Mutating a nanobody against an HTH bat-type domain-containing protein

The target is an HTH bat-type domain-containing protein from Sulfolobaceae, or possibly one domain of it: MLLYVVIKTPNLLQFPEFIPKKVTVNILDIRVDGEKGKLLLEIRGDETSAKQVCEEPIKVSKYKFICTNYISSELLKILSQYTIMNGALTDDGIFWTLILNGYTELRELLNSLIDITKEVRVLKVVKAEKKDAITARQEQILRIALEAGFFDYPRRIGLKDLAKKLNISPSSLSEIIRRAEKNVITAYFEEREL

The starting binder, a nanobody numbered sequentially along its chain: EVQLVESGGGLVQPGGSLRLSCTASGMFTGILFMGWYRQAPGNQRELAATIYPDGELNYADSVKGRFTISRDKNTVYLQMNSLKPEDTAVYYCHLFARGSDGIYLLYWGQGTQVTVSS

Backbone model:
Amino acid sequence: MLLYVVIKTPNLLQFPEFIPKKVTVNILDIRVDGEKGKLLLEIRGDETSAKQVCEEPIKVSKYKFICTNYISSELLKILSQYTIMNGALTDDGIFWTLILNGYTELRELLNSLIDITKEVRVLKVVKAEKKDAITARQEQILRIALEAGFFDYPRRIGLKDLAKKLNISPSSLSEIIRRAEKNVITAYFEEREL
Amino acid sequence: EVQLVESGGGLVQPGGSLRLSCTASGMFTGILFMGWYRQAPGNQRELAATIYPDGELNYADSVKGRFTISRDKNTVYLQMNSLKPEDTAVYYCHLFARGSDGIYLLYWGQGTQVTVSS
């Protein structure tokens, strides 16, 4: 059973000490490699501003870019253990949308977050009704692939480049996408045919 | 303000039973989970049992089969059977609930002593 949870934390990442005006930054994925967290970012703004936020942005559309950044943070070490859908950077902190595997995972997350900051606010908890067909990770990967233009014609990002951005092998990414697609397609036709 | 009132602790012989209760009162609009943690002298606080929405339960391995958690509205109960000296601890009620402002917070009770000795 999946839960969608919205949590507000302080901006403990320290990387947005400077955010260009009229730029929106969203965190799509977190991976921890030793001491540093690798952030997969969505940037909405002009290209010059996007390049100030991250290295090697991939242009998805006129005002939308996908890129990576590396930041060391205790918050990222905790959050990397969970599936995030989105981390919206704002002047008032970071709004995290998480996909959790039931209430036990929510309790564990909250206990971990309280150890590093008292300013955690849980704003929303929603039970997903028809999401049991795929795992939280499968849903995250499909969403990232969709946002990065992987399913577009012409394709905006290929399998190899998307896998690099996600810090996984192309074969692992291909397998995850294929399994997730099968499960979603199966659920779609079961609802219609049965 | 949210208050948690615990009761039911005490002294009991090995093999005995106790029933803990914890009632939540104050300004909140919903309970997401309630349960019990325990802390023995010199140890860290550990989960004993939690009850979630839809009746999902979580027990520590050390109490599984001996303890039963249940909830009636704003009151959570812990039925503790076949008590062992190892169950001696302060038992803390915990509550995760939505306040009237729509923000969820974690609350703790003051604790109730359970002592199992011959």

All structures and outcomes here are computed predictions, plausible but untested by experiment.

What happens on mutating binder phenylalanine 96, which rests against target Leu110 and Val122, to lysine? The change is predicted to weaken binding, so the starting design remains the current lead. The variant cannot be placed reliably on the target, probably because a charged side chain suits this hydrophobic patch poorly.

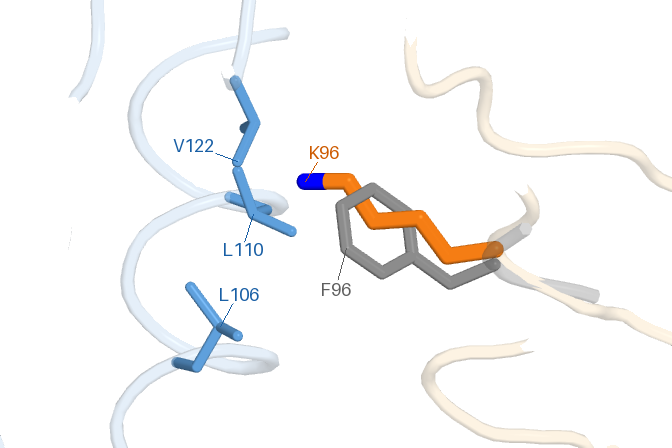
Phenylalanine 96 (gray) to lysine (orange), overlaid on the earlier pose, with target Leu106, Leu110 and Val122 (blue). Dashes in these pictures mark polar contacts in a single prediction; the text counts only contacts that most of the models share.

What about phenylalanine 96 to glutamine, together with phenylalanine 33 to tryptophan where the binder meets target Arg107? The modelled interaction gets weaker, and no clear binding arrangement emerges. A polar amide may be a poor substitute for the ring at 96, though the mutations are not tested separately.

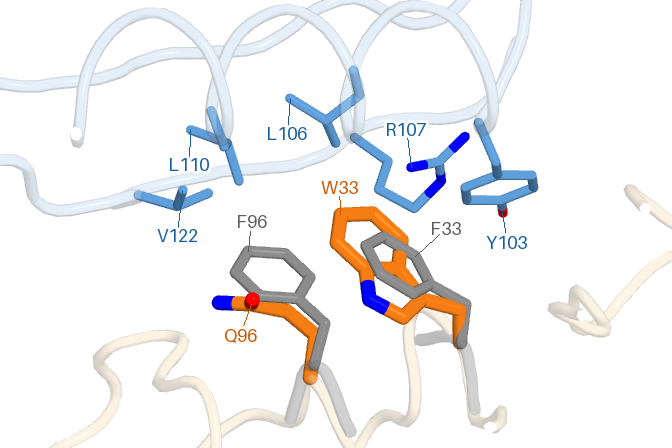
Phenylalanine 33 to tryptophan and phenylalanine 96 to glutamine, with target Arg107, Leu110 and Val122.

Binder Ile103 touches target Arg121, and binder Leu106 touches target Ile114. How do isoleucine 103 to phenylalanine and leucine 106 to isoleucine fare? Together they are predicted to weaken binding, leaving the pose uncertain. Both positions stay hydrophobic, so shape may be the difficulty.

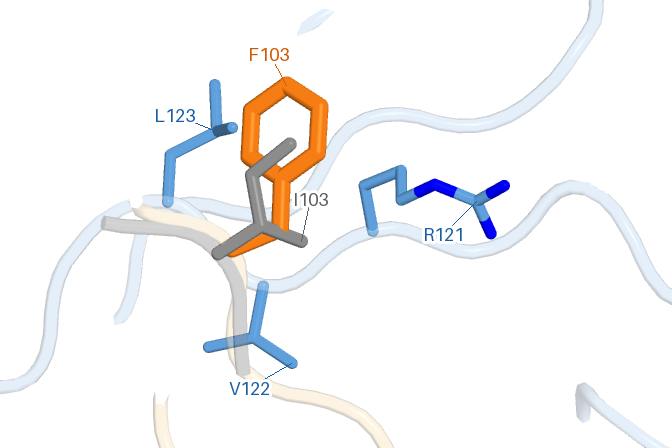
Isoleucine 103 to phenylalanine, with target Arg121, Val122 and Leu123.

What follows from proline 53 to histidine, beside target Tyr103, plus phenylalanine 96 to tyrosine, beside target Leu110 and Val122? Predicted binding weakens. There is no dependable structure to inspect, but burying a new hydroxyl among hydrophobic residues could be costly.

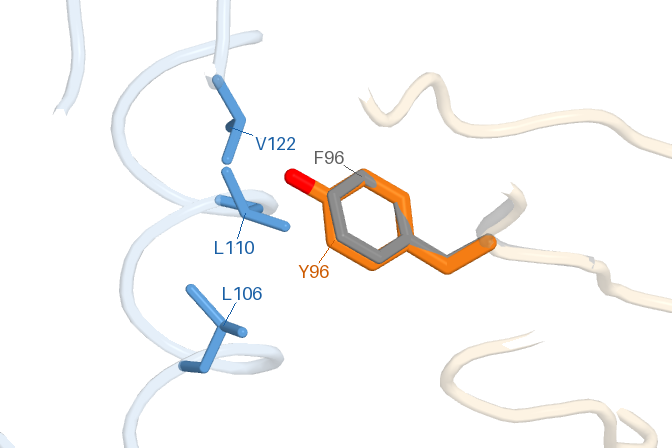
Phenylalanine 96 to tyrosine, overlaid on the earlier pose, with target Leu106, Leu110 and Val122.

How does isoleucine 103 to proline do alone, at the contact with target Arg121? The modelled interaction weakens, and the binder's placement becomes doubtful. Proline restricts the backbone and might disturb the neighbouring main-chain hydrogen bond between binder Tyr104 and target Val122.

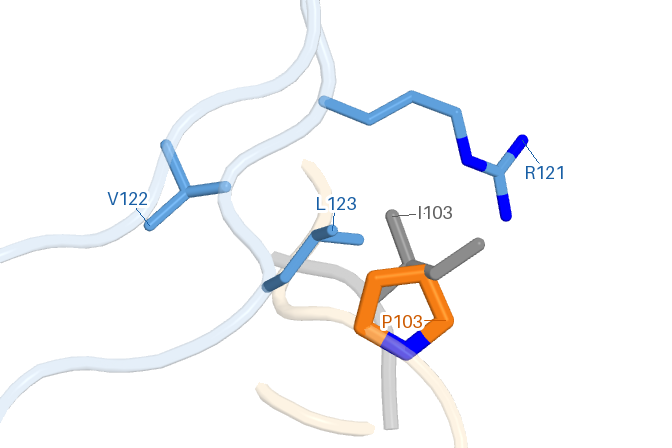
Isoleucine 103 to proline, with target Arg121, Val122 and Leu123.

Binder Thr50 grazes target Arg107, while binder Tyr52 hydrogen-bonds to that arginine and leans on target Tyr103. What comes of threonine 50 to tyrosine and tyrosine 52 to glycine, with isoleucine 103 to phenylalanine beside target Arg121? The combination is predicted to weaken binding and yields no trustworthy pose. Removing the side chain at 52 is one plausible cause.

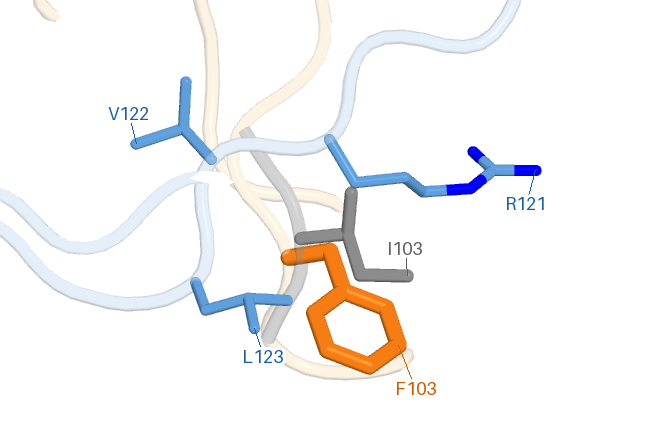
Isoleucine 103 to phenylalanine, near target Arg121, Val122 and Leu123.

What if the mutations are phenylalanine 33 to tyrosine and tyrosine 52 to leucine, both at target Arg107, and leucine 106 to isoleucine, at target Ile114? The modelled interaction gets weaker, with its geometry unresolved. Leucine cannot supply the tyrosine's hydrogen bond, which may contribute.

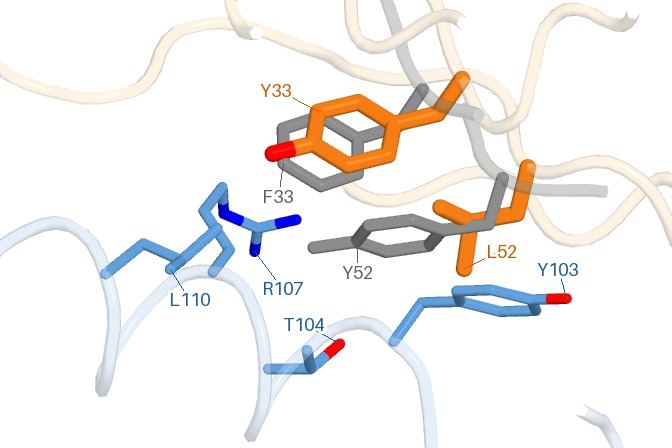
Tyrosine 52 to leucine and phenylalanine 33 to tyrosine, with target Tyr103, Thr104, Arg107 and Leu110.

And tyrosine 52 to serine by itself, where the binder meets target Tyr103 and Arg107? This too is predicted to weaken binding, and no convincing complex results. Serine keeps a hydroxyl but presumably lacks the reach and packing surface of the ring.

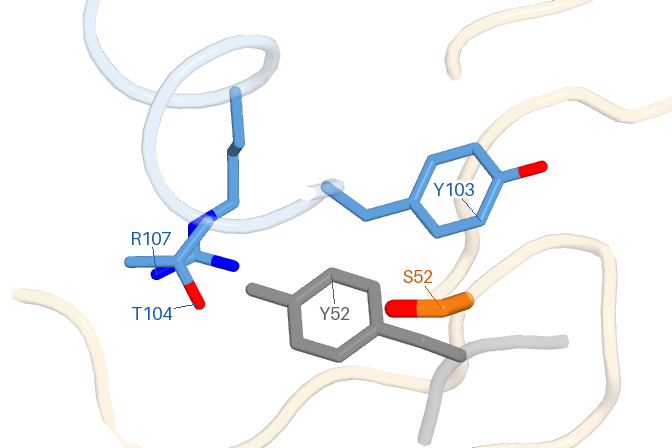
Tyrosine 52 to serine, with target Tyr103, Thr104 and Arg107.

Binder Leu32 lies against target Tyr103 and Val125, binder Phe33 meets target Arg107, and binder Asn58 skims target Thr104 and Arg107. What do leucine 32 to lysine, phenylalanine 33 to tryptophan and asparagine 58 to glycine do? Predicted binding is about unchanged, and the starting design stays. The lysine keeps the leucine's partners, and the tryptophan adds target Tyr103, Leu106 and Leu110. However, the glycine makes no lasting contact and binder Leu106 leaves target Ile114, so gains and losses may cancel.

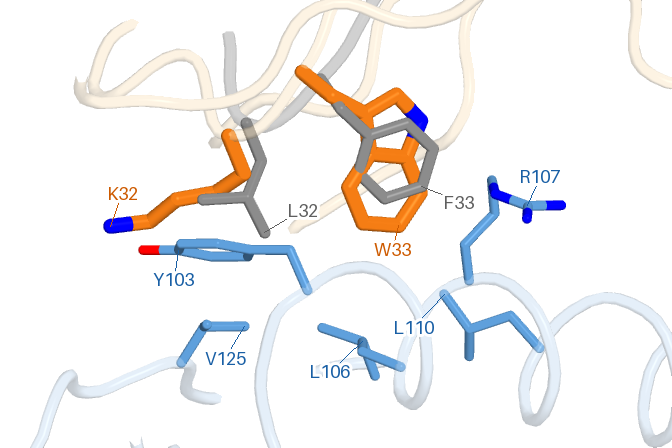
Phenylalanine 33 to tryptophan and leucine 32 to lysine, with target Tyr103, Leu106, Arg107, Leu110 and Val125.

What is the effect of mutating threonine 50, which only brushes target Arg107, to phenylalanine? The modelled interaction gets stronger, and this variant becomes the current lead. The ring lies against the arginine, probably filling space that threonine leaves open. Binder Phe33 also gains target Leu106, while binder Leu106 trades target Ile114 for Leu110.

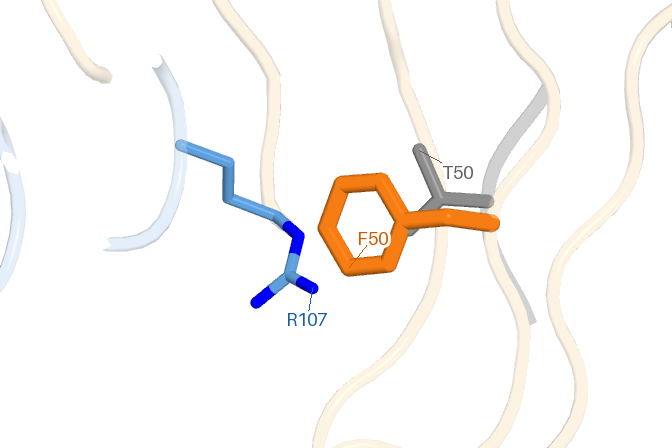
Threonine 50 to phenylalanine, with target Arg107.

With binder Phe50 in place, what about proline 53 to isoleucine at target Tyr103, asparagine 58 to aspartate at the fringe of target Thr104 and Arg107, and aspartate 101 to serine, which has no regular partner? The set is predicted to strengthen binding and is carried forward. Binder Ile53 stays against target Tyr103, the new aspartate forms a salt bridge with target Arg107, and the serine stays free. Elsewhere, binder Phe33 reaches target Leu110 and binder Tyr37 and Arg45 gain contacts with target Asn111, while binder Tyr104 loses its main-chain bond to target Val122. The charge pairing is an appealing explanation, but it is not isolated here.

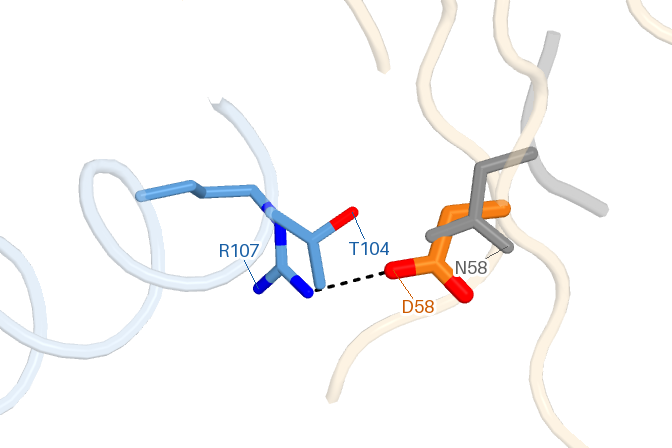
Asparagine 58 to aspartate, with target Thr104 and Arg107.

How does phenylalanine 50 to arginine fare, facing target Arg107? Predicted binding holds about level, and the current lead is kept. The binder adopts a different pose, in which its Arg50 forms a salt bridge with target Asp92, touches target Phe95 and sits near the like charge of target Lys8. The result therefore does not show that arginine suits the original site.

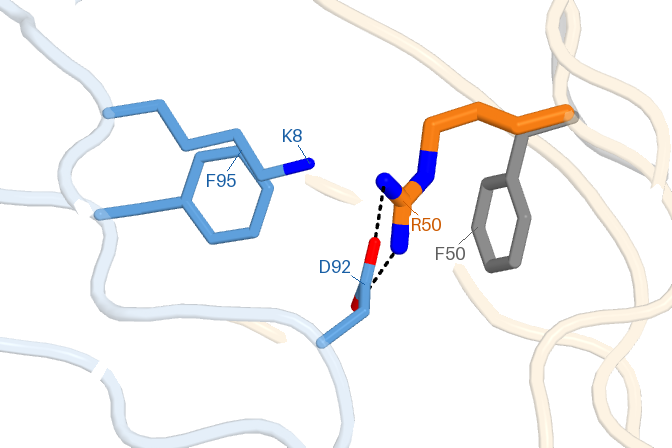
Phenylalanine 50 to arginine, with the old binder overlaid on the new pose beside target Lys8, Asp92 and Phe95.

Binder Leu32 and Asp54 both touch target Tyr103, and binder Phe96 now sits among target Leu106, Leu110, Val122 and Val125. What results from leucine 32 to valine, aspartate 54 to serine and phenylalanine 96 to isoleucine? The modelled interaction gets much weaker, with no reliable placement. Each side chain shrinks, and underfilling the hydrophobic patch may be especially costly.

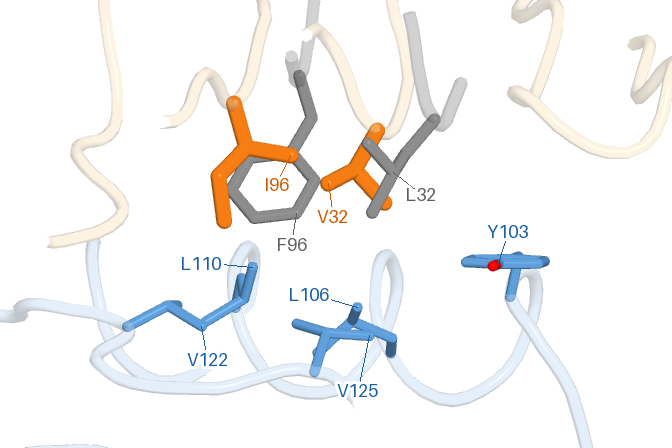
Phenylalanine 96 to isoleucine and leucine 32 to valine, with target Tyr103, Leu106, Leu110, Val122 and Val125.

What about arginine 98 to phenylalanine, at a glancing contact with target Val125? It is predicted to weaken binding greatly, and the pose becomes uncertain. The arginine's slight contact does not explain so large a loss.

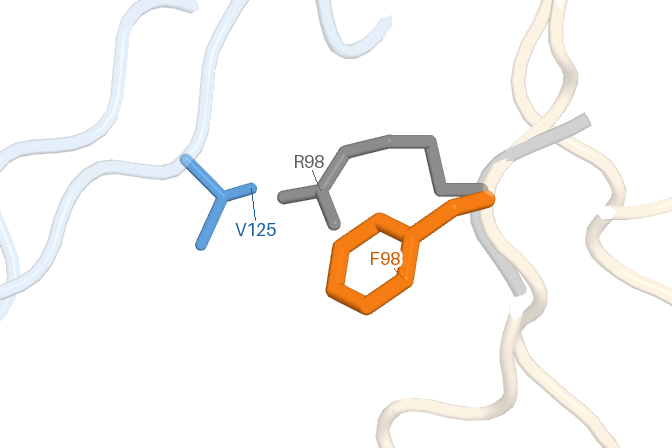
Arginine 98 to phenylalanine, overlaid on the earlier pose, with target Val125.

Binder Tyr104 lies along the target strand from Val122 to Val125 and hydrogen-bonds to the latter's backbone. What does tyrosine 104 to tryptophan do? Predicted binding weakens. Tryptophan touches both valines and restores the main-chain bond to target Val122, but loses the bond to Val125 and the packing against target Leu123 and Lys124. Binder Phe33 and Arg45 also lose their respective contacts with target Leu110 and Asn111. Tyrosine's slimmer ring and hydroxyl seem to fit this strand better.

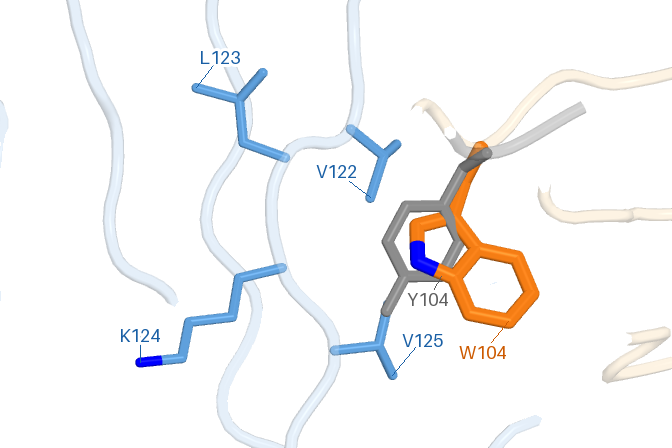
Tyrosine 104 to tryptophan, with target Val122, Leu123, Lys124 and Val125.

What happens with tyrosine 52 to arginine and aspartate 58 to asparagine, both partners of target Arg107, plus tyrosine 104 to phenylalanine on that strand? The modelled interaction becomes far weaker, and no pose can be trusted. Likely contributors are a positive charge near the target's arginine, a neutralised salt bridge and a missing hydroxyl.

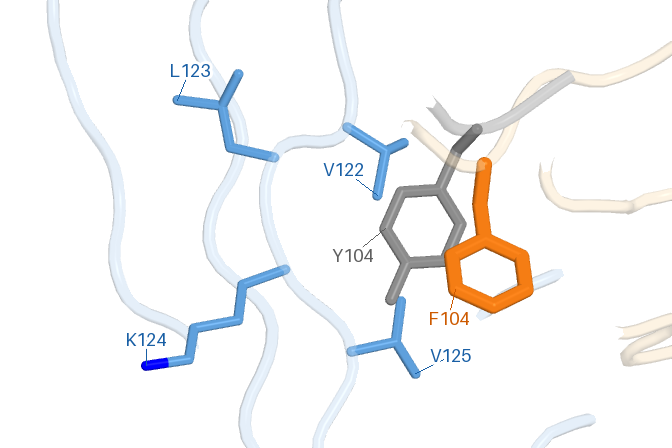
Tyrosine 104 to phenylalanine, overlaid on the earlier pose, with target Val122 through Val125.

Binder Leu32 touches target Tyr103 and Val125, whereas binder Glu56 has no consistent contact. How do leucine 32 to isoleucine and glutamate 56 to serine fare? They are predicted to strengthen binding, and both join the current lead. The isoleucine keeps only target Tyr103, the serine remains unengaged, and binder Asp58 gains a hydrogen bond to target Thr104. The benefit may be indirect, since contacts at the mutated positions do not account for it.

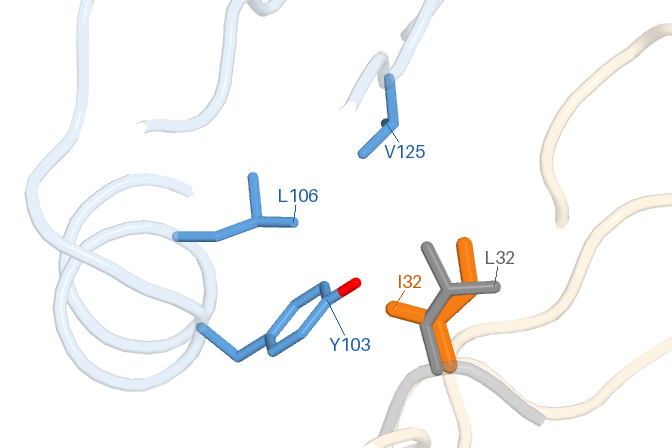
Leucine 32 to isoleucine, with target Tyr103, Leu106 and Val125.

What of tyrosine 52 to lysine with aspartate 58 to glutamate, where both binder residues engage target Thr104 and Arg107? Predicted binding weakens sharply, without a settled arrangement. Lysine may repel the arginine, and the longer glutamate may misplace its charge.

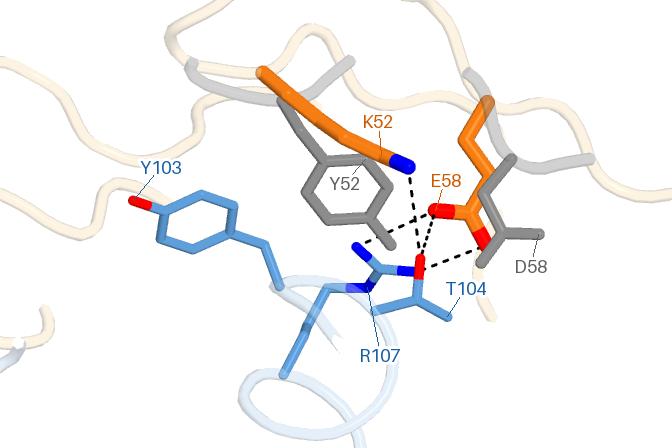
Tyrosine 52 to lysine and aspartate 58 to glutamate, with target Tyr103, Thr104 and Arg107.

The best design overall carries Ile32, Phe50, Ile53, Ser56, Asp58 and Ser101. Its modelled interaction is far stronger than the starting design's, with moderate confidence in the interface.

Its sequence is: EVQLVESGGGLVQPGGSLRLSCTASGMFTGIIFMGWYRQAPGNQRELAAFIYIDGSLDYADSVKGRFTISRDKNTVYLQMNSLKPEDTAVYYCHLFARGSSGIYLLYWGQGTQVTVSS

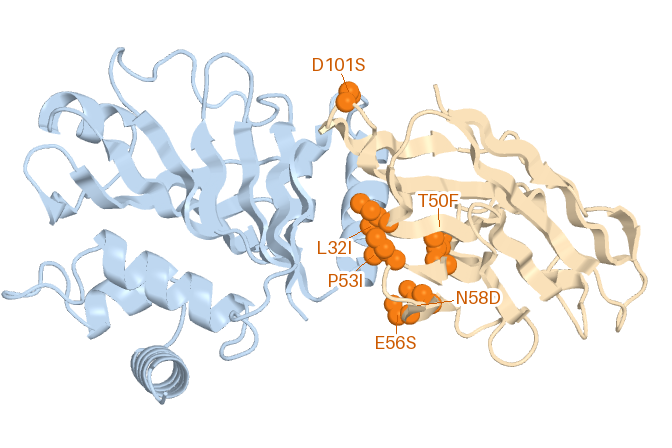
The final complex, with the target pale blue, the binder pale orange and side chains that differ from the start as orange spheres.

The predictions favor surrounding target Arg107 with aromatic rings, from binder Phe33, Tyr37, Phe50 and Tyr52, and pairing its charge with binder Asp58. They favor phenylalanine at binder position 96 for the hydrophobic patch between the target's helix and strand, tyrosine at binder position 104 along that strand, and aliphatic residues at binder positions 32 and 53 against target Tyr103. They disfavor lysine at 96, serine at 52, proline at 103, tryptophan at 104 and phenylalanine at 98 of the binder. With less certainty, because the mutations come in groups, they also discourage polar or smaller residues at 96 and positive charge at 52.